# Reading a minibinder's interface with a streptococcal STAS-like protein

The binder covers a patch of helices and loops where nonpolar side chains lie among polar and charged ones. This surface belongs to the target, a STAS-like domain-containing protein from Streptococcus, and the 78-residue minibinder meets it with its first and third helices.

Target sequence: MGTLIVKDIIESTLATTRDKGEKFFPYLKEQVDCYENVYIDFTGIKRIIPSFVNTGIAPLLEYMTREELERKLIYLPNDISSVFLTVISDSFDNTLKAINEGIRTDIEKDNH

Starting binder: SDDEDMIGLVELLRYLAARLARAPPSDRNRRLLREARDLRAAAKRVYRRKARGEDPGADETMDRIADEMERLFLEARR

This is the structural model for those sequences.
Amino acid sequence: MGTLIVKDIIESTLATTRDKGEKFFPYLKEQVDCYENVYIDFTGIKRIIPSFVNTGIAPLLEYMTREELERKLIYLPNDISSVFLTVISDSFDNTLKAINEGIRTDIEKDNH
Amino acid sequence: SDDEDMIGLVELLRYLAARLARAPPSDRNRRLLREARDLRAAAKRVYRRKARGEDPGADETMDRIADEMERLFLEARR
Repeated sequence: MGTLIVKDIIESTLATTRDKGEKFFPYLKEQVDCYENVYIDFTGIKRIIPSFVNTGIAPLLEYMTREELERKLIYLPNDISSVFLTVISDSFDNTLKAINEGIRTDIEKDNH
Repeated sequence: SDDEDMIGLVELLRYLAARLARAPPSDRNRRLLREARDLRAAAKRVYRRKARGEDPGADETMDRIADEMERLFLEARR
């Protein structure tokens, strides 16, 4: 079981940019590859926006089903704001829509 | 930074309003959309005041706006 403290990894209270998500993702991928469950701890994070989730979490959908991903990821703190949950869920919806429609992400096609 | 935080709040309110604008029409969703748009306008006014150096109470007002945004996200979640 792995635990990732987002604030410590991105060195900010603001989970708000693509590059912060890109910084976070390798840590998440490593833990998901090693453990059955991974805790993502948003303690101390004041803001989250889609660009962070789209680059930092949602790319795991290239490697597993949404069902498997949702079983693997456990968000902390236990009373996490609905803002976080909504932004994450919508990012998964949009990422799956793009995958299912054959729309290539920059990550997938050209190593952009 | 305080600037990045305030811009993030305005962006989240735009995101919430866009989400509500695409939701099925209902009296509830129309109310939530109006509230989200009103909150976004309020956040933009506070941001502009702070950028001009007119800052008494801006941080407290932004905290209240963020709290109301969280309530709207909770009500909009379905």

Every verdict on binding here is a prediction drawn from a modeled interface, so structures and outcomes alike are computed rather than measured. Each candidate mutates the reference, meaning the best binder so far, and is compared with it.

## 1. L74A

Does predicted binding survive L74A intact? Yes, it stays about the same. Leucine on helix 3 only grazes target S82, while alanine makes a backbone hydrogen bond to it. Elsewhere, binder D5 stops resting against target R47. The large side chain seems dispensable, but the starting design remains the reference.

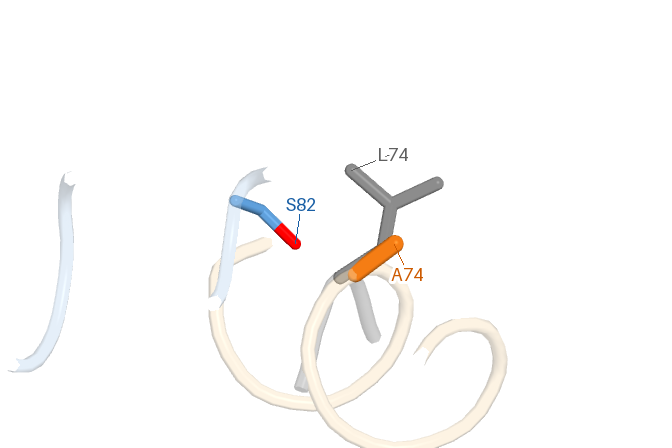
L74A beside target S82, with the old side chain gray, the new one orange and the target blue. These views use one predicted model apiece and draw its polar contacts as dashes; some don't hold up in repeat predictions, and the text doesn't count them.

## 2. F73P

Is F73P better, worse or a tie? Far worse, by prediction. The helix 3 phenylalanine lies against target V83 and T86, and the candidate has no reliable placement. Proline removes the ring and tends to disrupt helices, and either effect could be responsible.

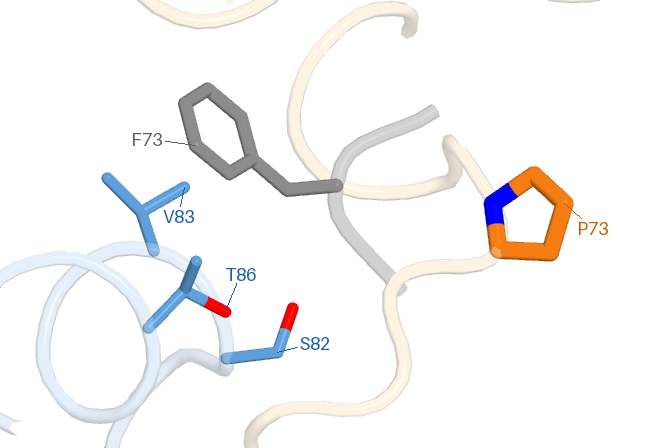
F73P overlaid on the earlier pose, with target S82, V83 and T86.

## 3. L12S

Can you order L12S without worrying about losing binding? No, binding is expected to drop sharply. The helix 1 leucine nestles against target I49 and V83, whereas serine leaves the binder's position uncertain. A small polar group probably cannot cover these hydrophobic residues.

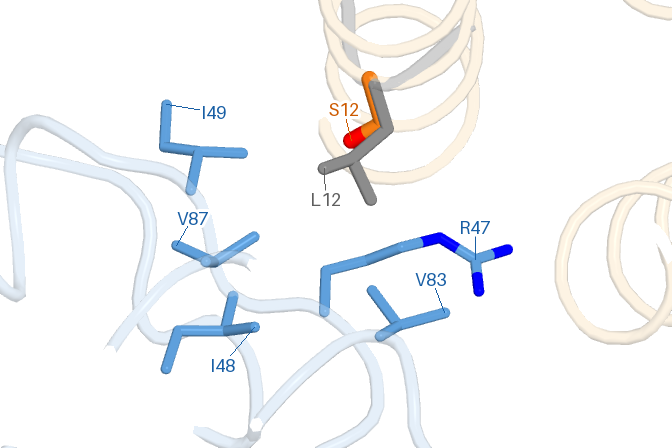
L12S overlaid on the earlier pose, with target R47, I48, I49, V83 and V87.

## 4. E4R and Y15A

Is the candidate with E4R and Y15A a stronger binder? No, it is predicted to be far weaker. On helix 1, binder E4 touches target L14, hydrogen-bonds to target T16 and forms a salt bridge with target K20. Binder Y15 leans on target P50 and D90, hydrogen-bonding to the latter. No dependable complex emerges, and the charge reversal, the missing ring or both could be to blame.

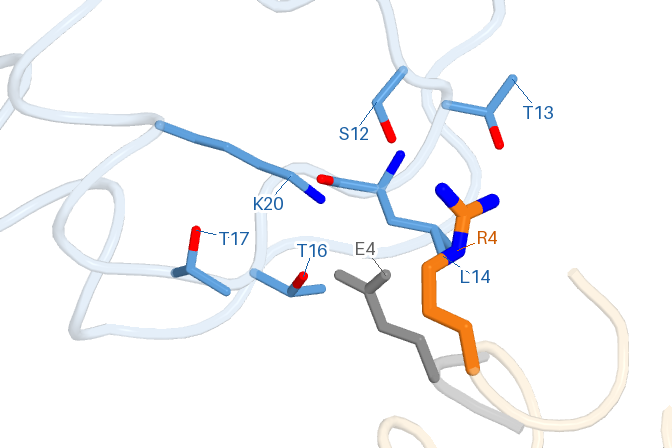
E4R overlaid on the earlier pose, near target L14, T16, T17 and K20.

## 5. F73V

Does F73V raise predicted binding? It doesn't; it lowers it greatly, leaving no trustworthy pose. Valine is hydrophobic but probably too short to span target V83 and T86 as phenylalanine does. Together with the proline result, this suggests that the ring matters, although valine is also a mediocre helix former.

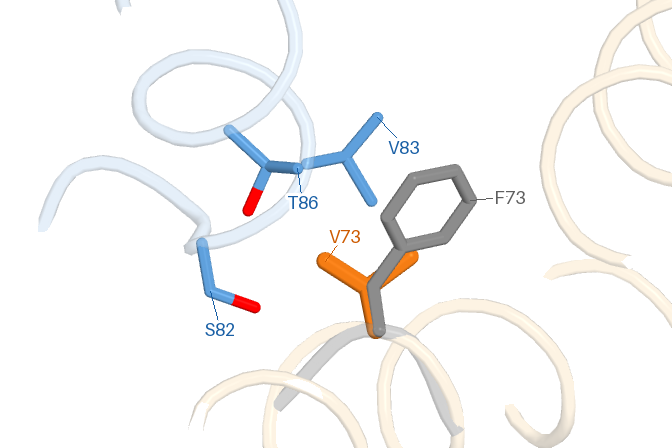
F73V overlaid on the earlier pose, with target S82, V83 and T86.

## 6. A66K

Does binding survive A66K intact? No, it is predicted to weaken severely. The helix 3 alanine just brushes target R47, and the lysine candidate cannot be placed with confidence. A long, positive side chain may crowd or repel that arginine.

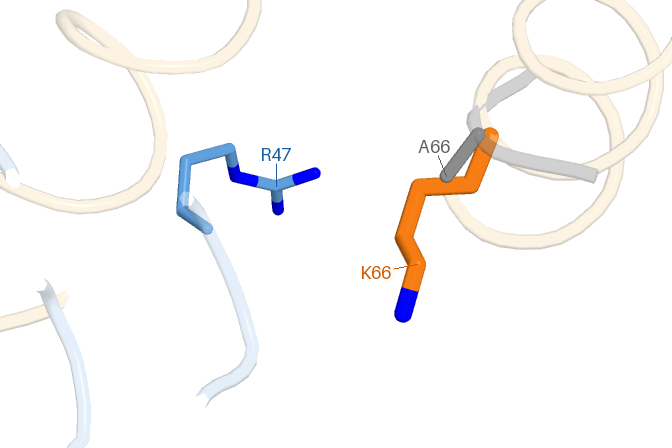
A66K beside target R47.

## 7. E4V and L9V

Which tag fits E4V with L9V: better, worse or tie? Worse, by a large predicted margin, and the pose is uncertain. Valine cannot reproduce the glutamate's polar bonds to target T16 and K20, and it has less reach than the leucine lying along target R47. The effects of these two helix 1 mutations cannot be separated.

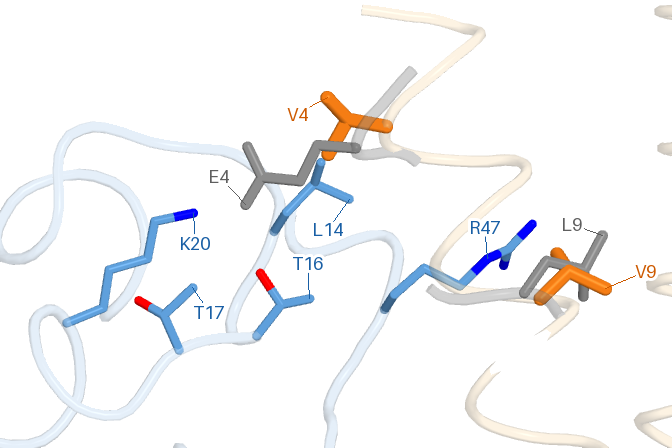
E4V and L9V with target L14, T16, T17, K20 and R47.

## 8. M62S

Can you order M62S without risking binding? Yes, predicted binding improves. Neither methionine nor serine at this helix 3 position keeps steady contact with the target, and binder D5 loses its packing against target R47. The contacts do not explain the gain. M62S joins the reference.

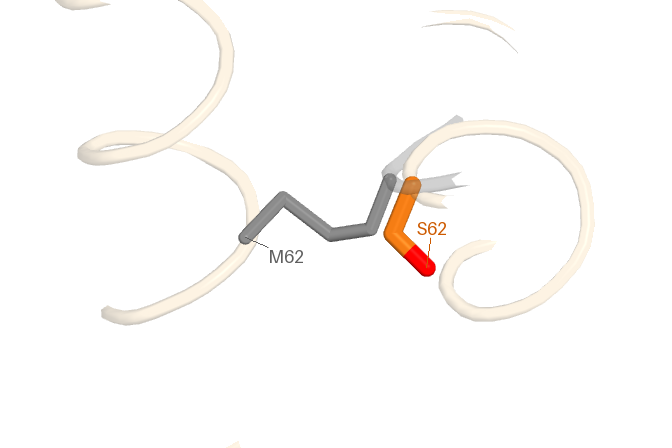
M62S, with no target residue close enough to draw.

## 9. S1W

Is S1W a stronger binder? No, it is modeled as much weaker. Serine in the binder's opening loop only skims target L14, yet tryptophan leaves no convincing bound arrangement. Bulk may be unwelcome here, though so faint a contact explains little.

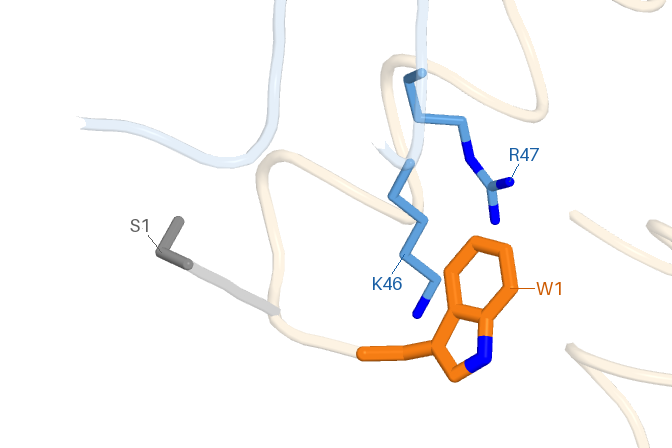
S1W overlaid on the earlier pose, with target K46 and R47.

## 10. E4Q

Would you say E4Q raises binding? It doesn't; predicted binding falls. Glutamine loses the salt bridge to target K20 and the hydrogen bond to target T16, and scarcely reaches target L14. Because it is close to glutamate in size, the negative charge is probably what counts.

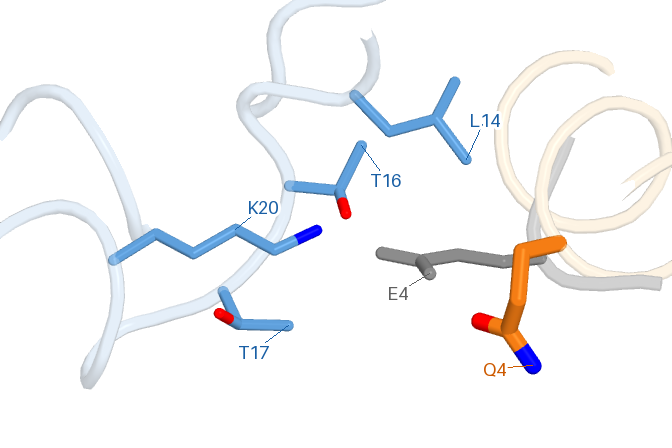
E4Q with target L14, T16, T17 and K20.

## 11. E70H

Does binding come through E70H intact? No, computed binding weakens greatly. The helix 3 glutamate sits against target V83, and with histidine the pose becomes doubtful. A rigid ring may fit this spot less well than a flexible chain.

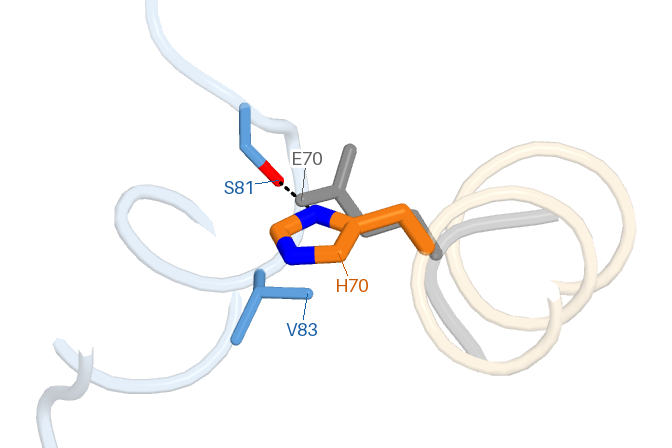
E70H beside target S81 and V83.

## 12. R19E and E70W

Is R19E with E70W better, worse or a tie? Far worse in the prediction, with no reliable pose. Binder R19, on helix 1, touches target T86 and forms a salt bridge with target D90, which glutamate would likely repel. Tryptophan adds bulk where binder E70 meets target V83. Either mutation could account for the loss.

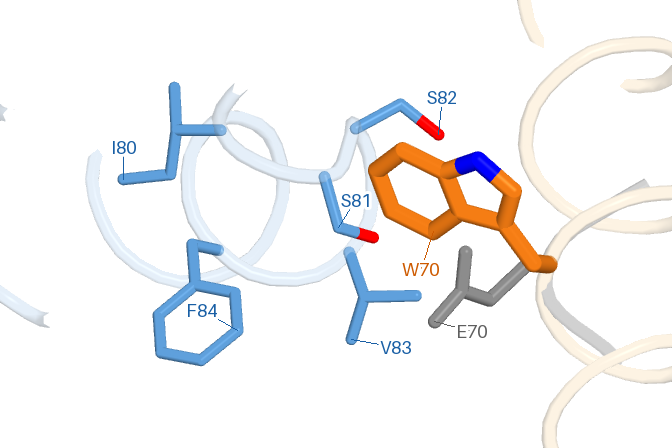
E70W overlaid on the earlier pose, with target I80, S81, S82, V83 and F84.

## 13. M69W and R77A

Can you order M69W with R77A and expect to keep binding? No, a steep drop is predicted, and the binder's placement is unclear. On helix 3, binder M69 only grazes target V83, and binder R77 lightly touches target S82 and T86. Crowding by tryptophan is plausible, but losing the arginine may matter too.

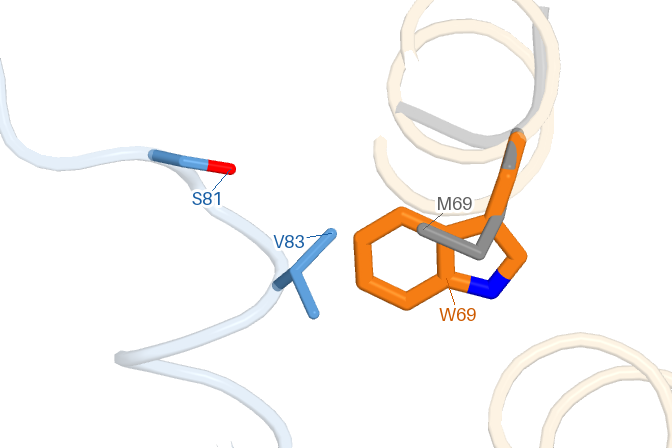
M69W overlaid on the earlier pose, with target S81 and V83.

## 14. A66S

Is A66S a stronger binder? Yes, it is predicted to be stronger. Alanine hardly reaches target R47, while serine hydrogen-bonds to it. Set beside the lysine result, this suggests that the arginine suits a small neighbor able to accept a hydrogen bond. A66S is carried forward.

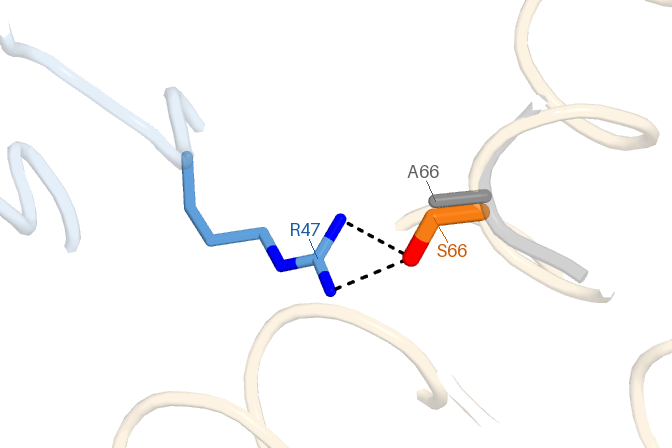
A66S beside target R47.

## 15. G8A

Does G8A raise predicted binding? It does. The helix 1 glycine makes only faint contact with target I49, whereas alanine settles against target R47 and I49. The added methyl group probably fills a small gap and may also steady the helix. G8A enters the reference.

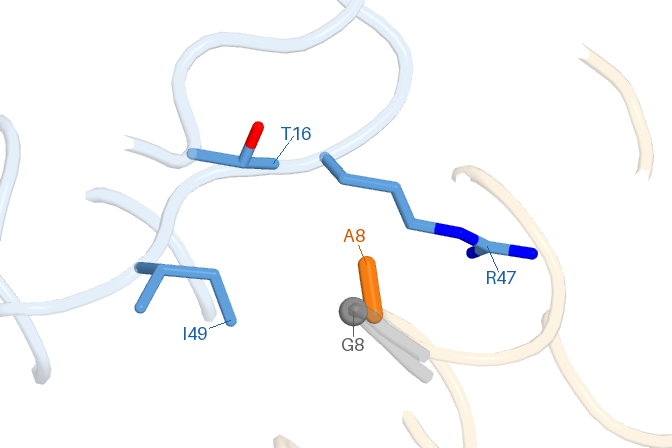
G8A with target T16, R47 and I49.

## 16. L9F

Does binding survive L9F intact? No, modeled binding becomes far weaker. Phenylalanine lies against target R47 as leucine does, and binder D5 regains its packing there, but binder A8 no longer rests on target I49. The larger ring may nudge helix 1 out of its close fit.

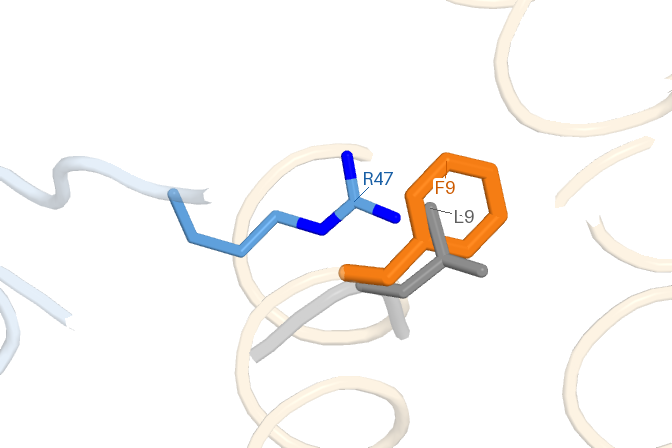
L9F beside target R47.

## 17. R40H and L74A

Which tag fits R40H with L74A: better, worse or tie? Better, by prediction. Binder position 40, on helix 2, has no lasting target contact before or after. In this reference, binder L74 presses on target S82 and makes a backbone hydrogen bond to it. Alanine merely brushes that serine, and binder F73 now meets it instead.

L74A alone ties in the starting design, but the background differs here, so neither mutation can take the credit. Both are carried forward.

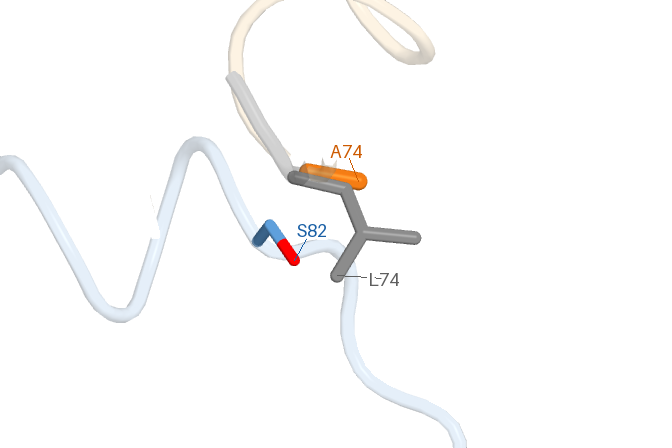
L74A beside target S82.

## 18. E4I and D5Q

Can you order E4I with D5Q without worrying about binding? No, binding is expected to drop. Isoleucine still touches target L14 but loses the polar bonds to target T16 and K20. Glutamine lies against target L14, K46 and R47, without aspartate's salt bridges to the last two. Binder Y15 also loses its packing against target V87. The missing charges are a likely cause, though each mutation's share is unknown, and the reference stands.

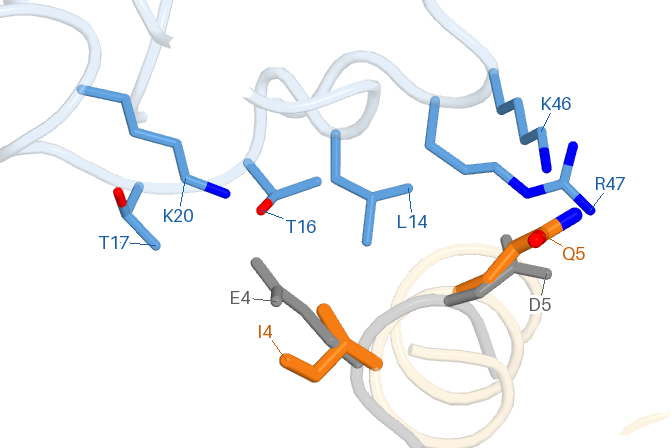
E4I and D5Q with target L14, T16, T17, K20, K46 and R47.

## What this target wants from a binder

The best design is candidate 17, which carries G8A, R40H, M62S, A66S and L74A. It is predicted to bind far better than the starting design, with a confidently modeled interface.

Final binder: SDDEDMIALVELLRYLAARLARAPPSDRNRRLLREARDLHAAAKRVYRRKARGEDPGADETSDRISDEMERLFAEARR

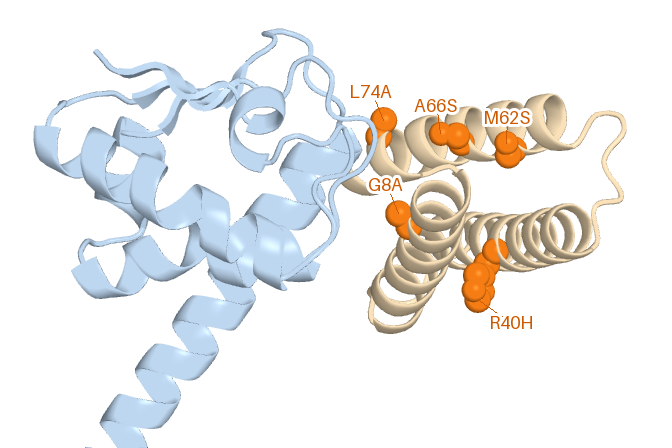
The final complex, with the target pale blue, the binder pale orange and side chains that differ from the start as orange spheres.

On helix 1, the predictions favor a hydrophobic center flanked by complementary charges. At one end, acidic binder E4 and D5 pair with target K20, K46 and R47. In the middle, a small alanine at binder position 8 and leucines at 9 and 12 cover target R47, I49 and V83. At the other end, binder Y15 lays its ring against target P50 and V87 and joins positive binder R19 in bonding to target D90.

On helix 3, they favor a small hydrogen-bonding serine at binder position 66, facing target R47, and phenylalanine at binder position 73, across target S82, V83 and T86. In the final model, binder E70 hydrogen-bonds to target S81 and binder R77 rests on target L85. M62S and the pairing of R40H with L74A are also favored, for reasons the contacts leave unclear.

The predictions argue against removing the acidic charges near the start of helix 1, shrinking binder L12 or F73, or placing lysine at binder position 66. They also disfavor the ring-bearing replacements tried at binder positions 1, 9 and 70. Where the binder only just reaches the target, they favor additions as small as a methyl or hydroxyl group.